Mutations in a minibinder against DNA polymerase III PolC

The starting design was a 63-residue minibinder of four helices, modelled with its second helix lying along the target, a polC-type DNA polymerase III. All structures and outcomes here came from computational prediction, and none was checked by experiment.

Target sequence, which may cover a single domain: MVQEVQKNDFQLSDYVVFDIATSGLSPKDSSLLGIFAIKIEKGEIVERFRRIVKLQGELSEFITDVTKITNEMMKRGESAEQVLNDFQVFCGSLTLVAHNAEFEVNFLNYNFQKYGFQDLNQPVIDSLELVRKAYPELKRYSLTQLAQFFDFDTNNQNPEFGAETTRMLLDELRVF

Starting binder: MTYEEIEEKFGIDAELLFVAYSLARYAPGDVAPEMQEFLDRAGVEMSDETVEEMLEAVRDVQD

Computed backbone of the complex, before any changes:
């Protein structure tokens, strides 16, 4: 008679999971530094996206420490316009997934508008909301704590950590 | 609480707030000692108790 709380209903076989790196929280007062994404088709990883944005000036030690993007990496980057265009092409019309998706999408859409692109208008799923429903007993839902809870093979020294961990989380939450 | 309200309440700038956000999201384990290292490098003195309160506020915005 008592129904178990249903695990999340994540069933998509075609989607893009992504994470951005920024130099701050405010898109008005800070810059996009990078976009990292993984495209899934028919339940399989089919392509990865890794782009770093070339900015003027130097990244502070603080930004380098938290993003794992060095000044050398940033100086070899591409224009924000090229990165944003390439990301829109990469995503196509696929559903997007991000952890704490509101921040990610708002920052991206500010930058899309800044460079004369359309906002992202495909469906966006927030993996934070998914895991909160599936595991309501957890105290914290950060990617690092979820990686520890699920014992993911994680490397938080890479700027790709957020996208890779979110993908692993989605696989953990998948209903076949 | 908004990120701007956290900046004002705890007397930190946008860069330190972003460090707190990033540590809460990406760093393993207890991030309070690492946050103290960043605060020290920035010349900001904050008790361990206040650092925990600040990190909790940041986590609540994320969660």

The binder's Phe18 sat among target Thr22, Ser23, Gly24, Leu25, Ile63, Val66 and Thr67, while other binder side chains gathered around target Leu25 and Phe62. Further along helix 2, binder Arg25 reached the target's Asp19 and Glu104. Helix 3 paired binder Arg41 with target Glu61 and Asp65, and the binder's acidic C-terminal region faced target Arg140. Each candidate was made from the best design so far, called the baseline, and compared with it.

For predicted binding to the target, valine in place of the binder's Glu56 was harmful. The glutamate, on helix 4, had formed a salt bridge with target Arg140, which a short, uncharged side chain cannot do. Losing that pairing was a plausible cause, although the candidate could not be placed reliably on the target. Glu56 stayed.

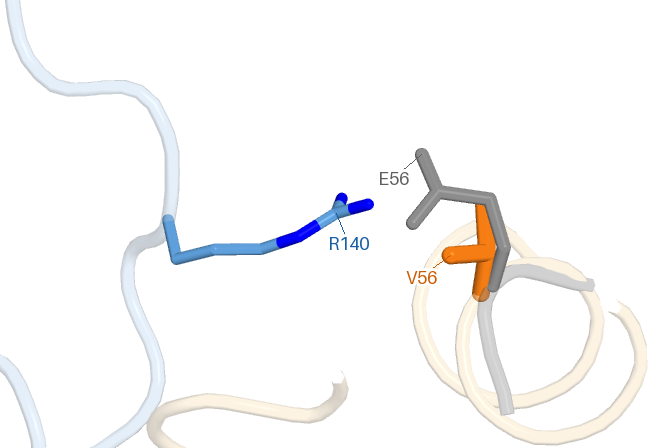
Valine (orange) in place of binder Glu56 (gray), overlaid on the earlier design's pose, with target Arg140 in blue. In every panel, a dashed line is a polar contact in that particular model; only those that persist from model to model count as bonds in the text.

In silico, valine in place of binder Phe18 sharply lowered affinity for the target. The ring had spanned from the target's Thr22 to Leu25 stretch across to its Ile63, Val66 and Thr67. The mutant's pose was uncertain, but valine was probably too short to fill that space, and its branched side chain suits a helix less well. The mutation was dropped.

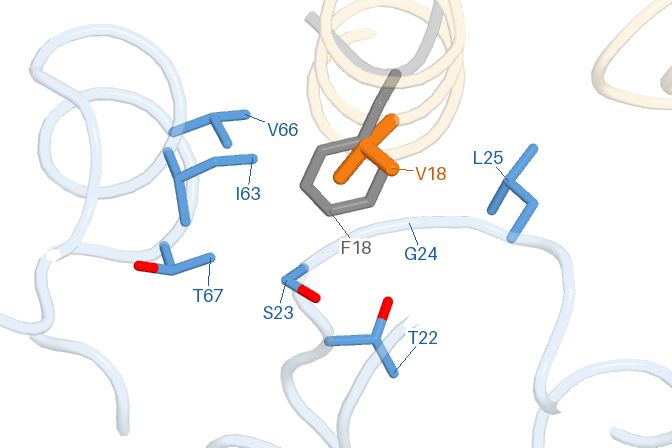
Valine in place of binder Phe18, with target Thr22 to Leu25, Ile63, Val66 and Thr67.

The mutant with isoleucine in place of binder Val19 was expected to bind less avidly than the baseline. Val19, on helix 2, had rested against target Phe62 and Val66. Isoleucine is also hydrophobic but one carbon larger, so the result suggested a fit with little room to spare, though there was no dependable pose to confirm crowding. Valine was retained.

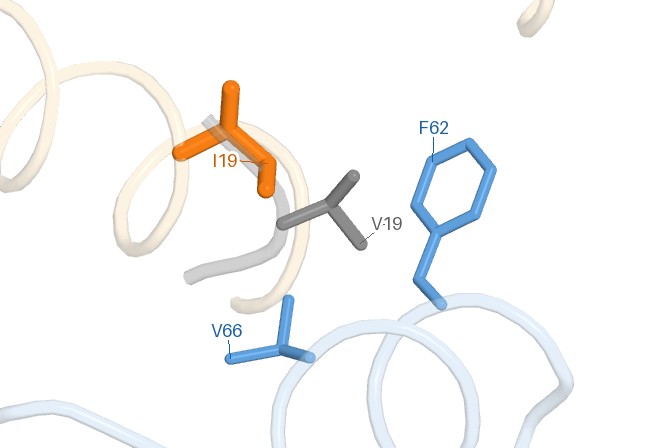
Isoleucine in place of binder Val19, beside target Phe62 and Val66.

With glutamate in place of its Gln62, the modelled binder appeared to underperform the baseline. This helix 4 glutamine had only grazed target Asn100 and Leu128, and the candidate's position on the target was unresolved. Another negative charge on an already acidic stretch may have been unfavorable, but such faint contacts did not explain the loss. The baseline stood.

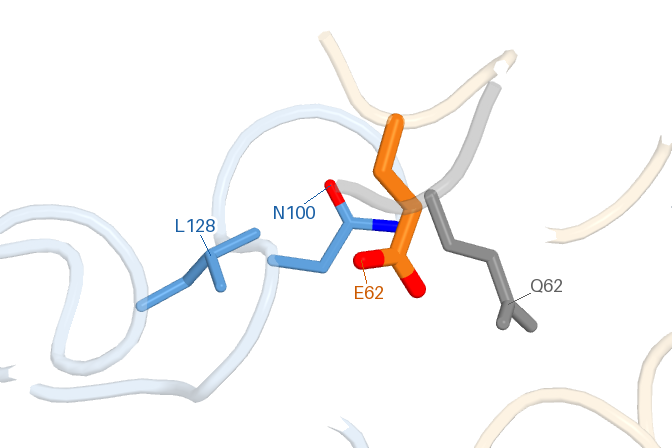
Glutamate in place of binder Gln62, overlaid on the earlier design's pose near target Asn100 and Leu128.

Asparagine in place of binder Pro28 was detrimental to computed binding. In the loop after helix 2, proline had leaned on target Asn156, whereas asparagine lay against target Thr144. New hydrogen bonds linked binder Tyr21, Arg25 and Tyr26 to target Asn100, Leu143 and Thr144, respectively. However, binder Asp60 and Asp63 lost their salt bridges to target Arg140, and Asp63 also left target Tyr141. Removing the rigid proline may have let the binder settle differently, at a cost the new bonds did not repay. Proline was kept.

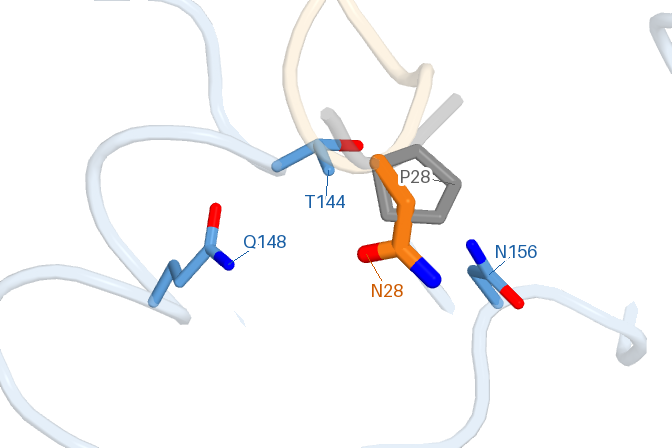
Asparagine in place of binder Pro28, with target Thr144, Gln148 and Asn156.

In silico, phenylalanine in place of binder Tyr3 reduced affinity. The tyrosine, on helix 1, had lain against target Leu25. Only its hydroxyl was removed, which hinted that a polar tip was useful here, but the old contact did not show why and the new pose was too uncertain to read. The candidate was set aside.

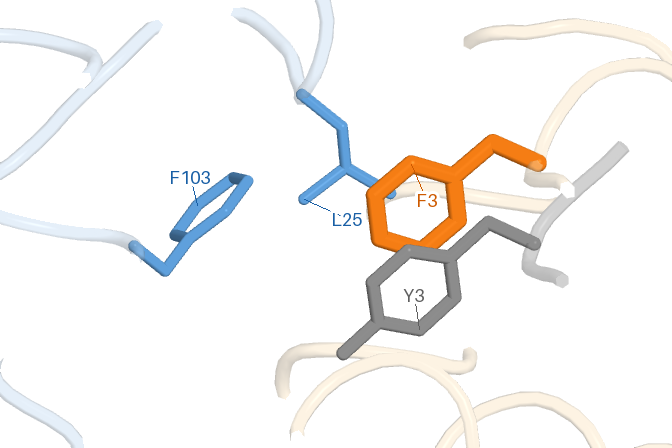
Phenylalanine in place of binder Tyr3, near target Leu25 and Phe103.

The double mutant with histidine in place of binder Ser22 and tyrosine in place of binder Phe38 was predicted to bind more avidly than the baseline. On helix 2, serine had simply touched target Val66. Histidine kept that contact, hydrogen-bonded to the Val66 backbone and reached target Thr67. On helix 3, tyrosine preserved the ring's contacts with target Phe62 and Asp65 and added Val66, which binder Phe18 no longer met. Fuller coverage of this target helix probably helped, though neither mutation could be credited separately. Both entered the baseline.

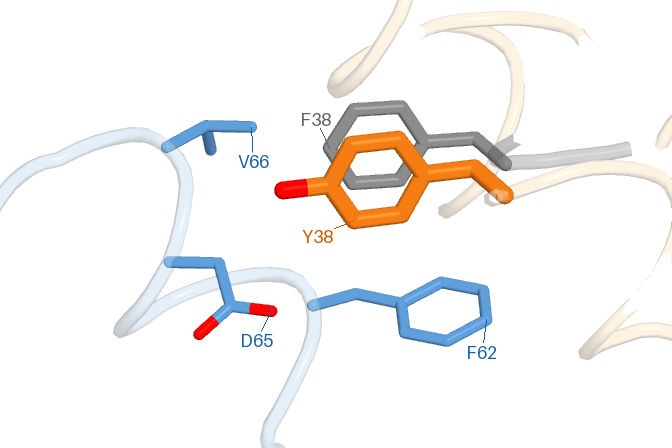
Tyrosine in place of binder Phe38, with target Phe62, Asp65 and Val66.

With aspartate in place of its Glu37, the binder appeared to outbind the baseline in the prediction. Neither residue at this helix 3 position made lasting contact with the target. The mutation shortened the side chain while keeping its charge, and the contacts offered no explanation for the gain. Asp37 was carried forward.

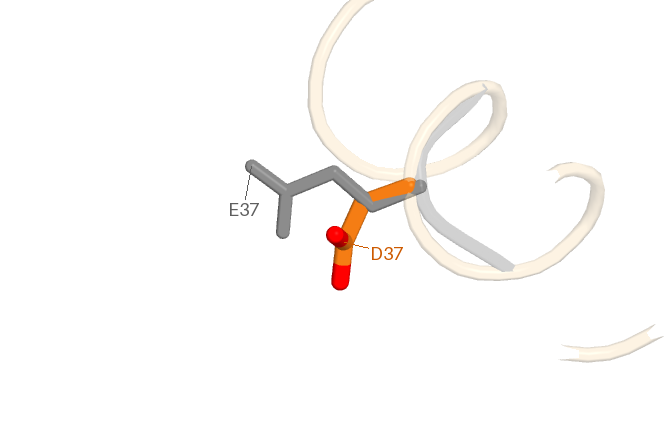
Aspartate in place of binder Glu37, with no target residue close enough to draw.

For modelled binding, threonine in place of binder Tyr21 was very harmful. The tyrosine ring on helix 2 had pressed against target Leu25, which threonine scarcely reached. Binder His22 also lost its packing against target Thr67, as did binder Tyr26 against target Asp19, and the backbone hydrogen bond from binder Ala24 to target Ser142 disappeared. A large side chain here seemed both to cover the leucine and to help seat the helix. The mutation was rejected.

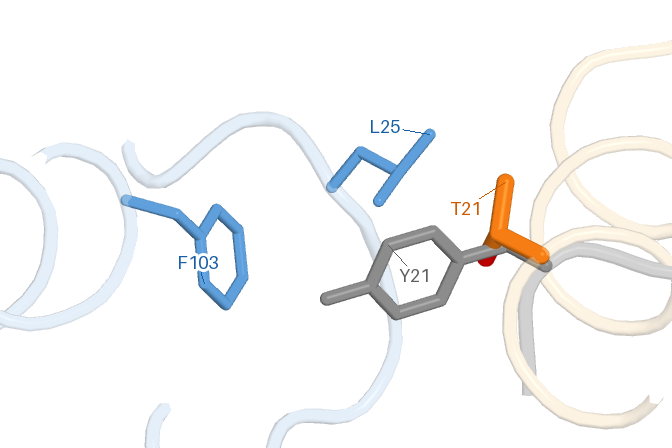
Threonine in place of binder Tyr21, with target Leu25 and Phe103.

In silico, tryptophan in place of binder Tyr21 raised affinity for the target. The larger ring system held on to target Leu25 and extended to target Phe103, probably burying more hydrophobic surface. That reading fitted the whole series at this position, in which predicted binding rose with size from threonine through tyrosine to tryptophan. Trp21 joined the baseline.

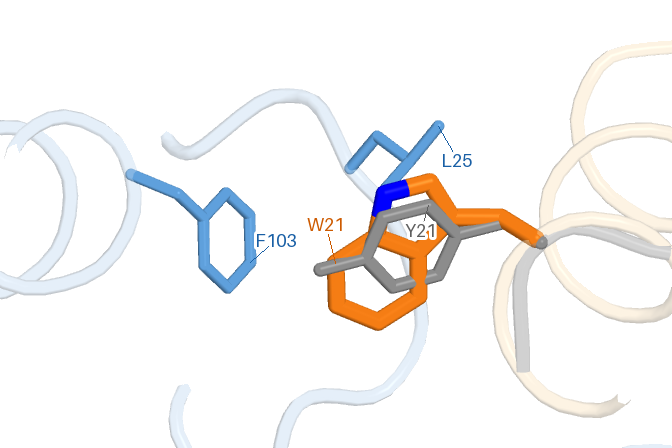
Tryptophan in place of binder Tyr21, with target Leu25 and Phe103.

The mutant with methionine in place of binder Leu17 and serine in place of binder Ala27 was expected to bind about as the baseline did. On helix 2, leucine's contact with target Leu25 dwindled to a light touch with methionine. In the following loop, serine kept alanine's backbone hydrogen bond to target Thr144. This candidate alone could not distinguish two neutral mutations from two that cancelled, and neither was adopted.

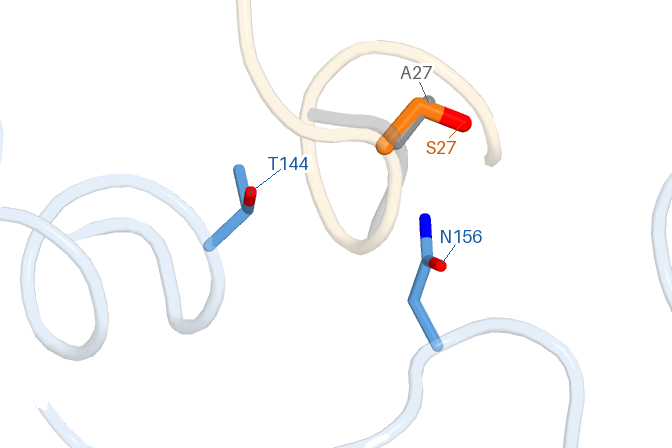
Serine in place of binder Ala27, with target Thr144 and Asn156.

With glutamine in place of its Arg25, the binder was predicted to fall far short of the baseline. Arginine had formed salt bridges with target Asp19 and Glu104, a hydrogen bond to the backbone of target His99, and a backbone-to-backbone bond with target Thr144. Glutamine made only a backbone-to-backbone bond with target Leu143. Elsewhere, binder Phe18 and His22 parted from target Thr67, and binder Tyr26 stopped packing against target Asp19. Binder Phe18 regained target Val66 and binder Tyr38 hydrogen-bonded to target Asp65, but these apparently could not make up for removing a positive charge from an acidic site. Arg25 stayed.

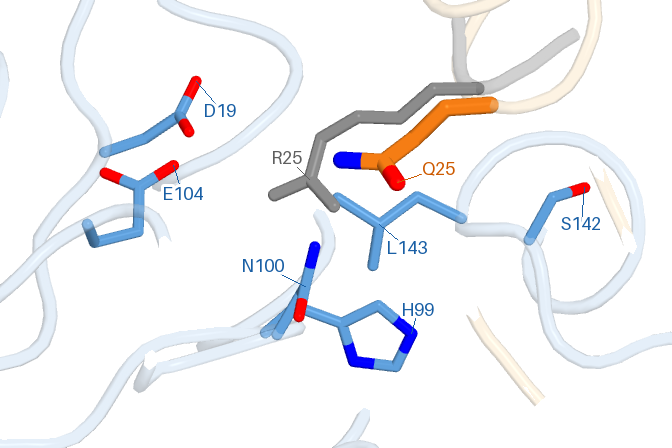
Glutamine in place of binder Arg25, with target Asp19, His99, Asn100, Glu104, Ser142 and Leu143.

Serine in place of binder Ala27, on its own, was inconsequential for predicted binding. The hydrogen bond to target Thr144 persisted, presumably because it used the binder's backbone, which either small residue could supply. Binder Tyr26 gained a backbone hydrogen bond to target Asn156 without evident benefit, and the baseline was unchanged.

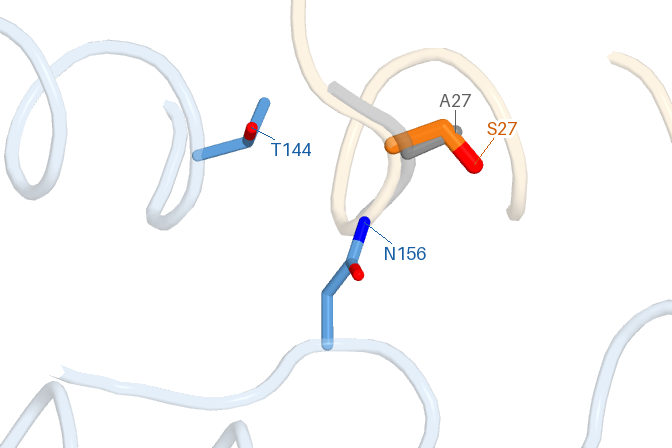
Serine in place of binder Ala27, beside target Thr144 and Asn156.

In silico, tyrosine in place of binder Phe10 left affinity about the same. Neither ring at this helix 1 position engaged the target consistently, so the added hydroxyl probably had no partner there. Phe10 was retained.

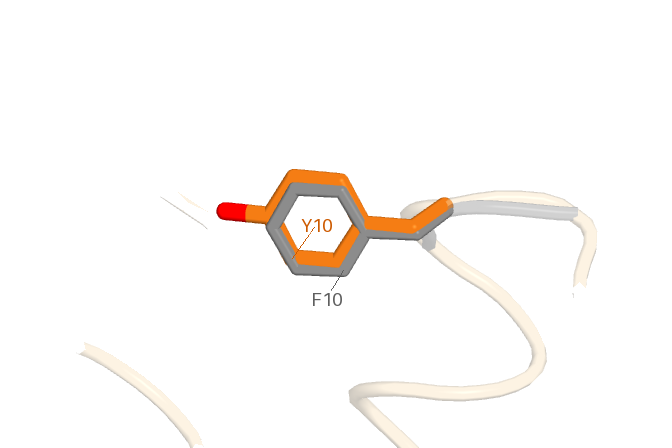
Tyrosine in place of binder Phe10, with no target residue near enough to show.

The mutant with valine in place of binder Ala24 and serine in place of binder Ala27 was computed to bind much as the baseline did. Ala24, on helix 2, had only brushed target Ser142 and Thr144 in the baseline, while valine made a backbone hydrogen bond to Ser142. Serine again kept the backbone bond to target Thr144, and binder Phe18 lost contact with target Thr67. The gain and loss may have offset each other or both been minor. Neither mutation was kept.

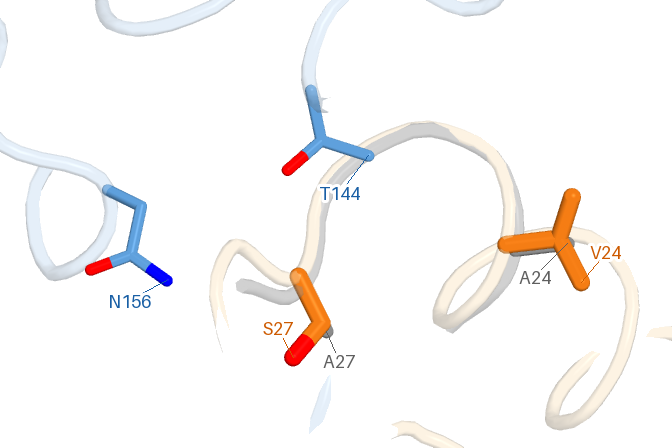
Valine in place of binder Ala24 and serine in place of binder Ala27, with target Thr144 and Asn156.

With methionine in place of its Leu17 as the sole mutation, the modelled binder appeared to match the baseline. Methionine again only skimmed target Leu25, where leucine had made fuller contact. Binder Tyr3, Phe18 and Trp21 also covered that target residue, which may have made position 17 forgiving. Leucine stayed.

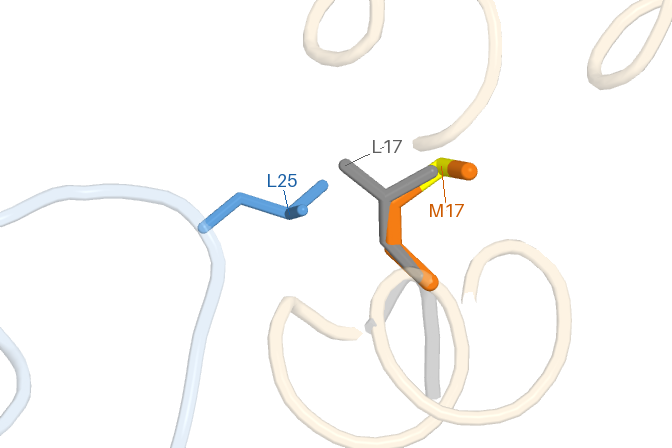
Methionine in place of binder Leu17, next to target Leu25.

The best design overall carried tryptophan in place of Tyr21, histidine in place of Ser22, aspartate in place of Glu37 and tyrosine in place of Phe38. Its interface was modelled with confidence, and its predicted binding was far better than that of the starting design.

Final binder: MTYEEIEEKFGIDAELLFVAWHLARYAPGDVAPEMQDYLDRAGVEMSDETVEEMLEAVRDVQD

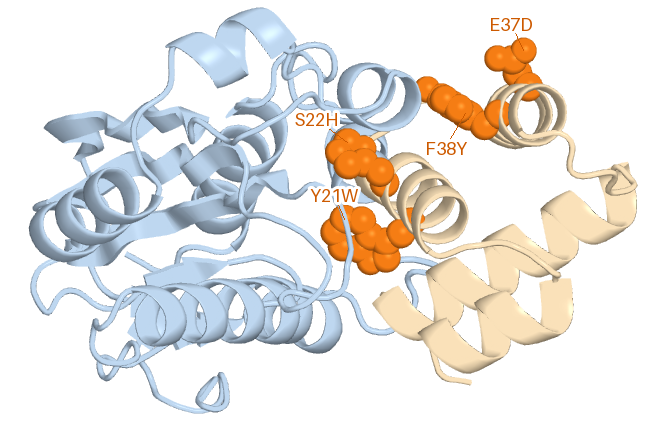
The final complex, with the target in pale blue, the binder in pale orange and the side chains that differ from the start as orange spheres.

Against this target, the predictions favored a helix anchored by three binder residues: phenylalanine at 18 to fill the space between target Leu25 and Ile63, a large aromatic at 21 (best as tryptophan) to cover target Leu25 and Phe103, and arginine at 25 to pair with target Asp19 and Glu104. Along the target helix bearing Phe62 and Val66, they favored binder Val19 and the combination of His22 with Tyr38. They also favored keeping binder Glu56 opposite target Arg140 and Pro28 in the binder's loop. Binder Tyr3, Asp37 and Gln62 were preferred for reasons the contacts left unclear, while the modest changes tried at binder positions 10, 17, 24 and 27 made little difference. What the predictions disfavored most was shrinking either aromatic anchor to a small branched residue or replacing the charged arginine with a neutral one.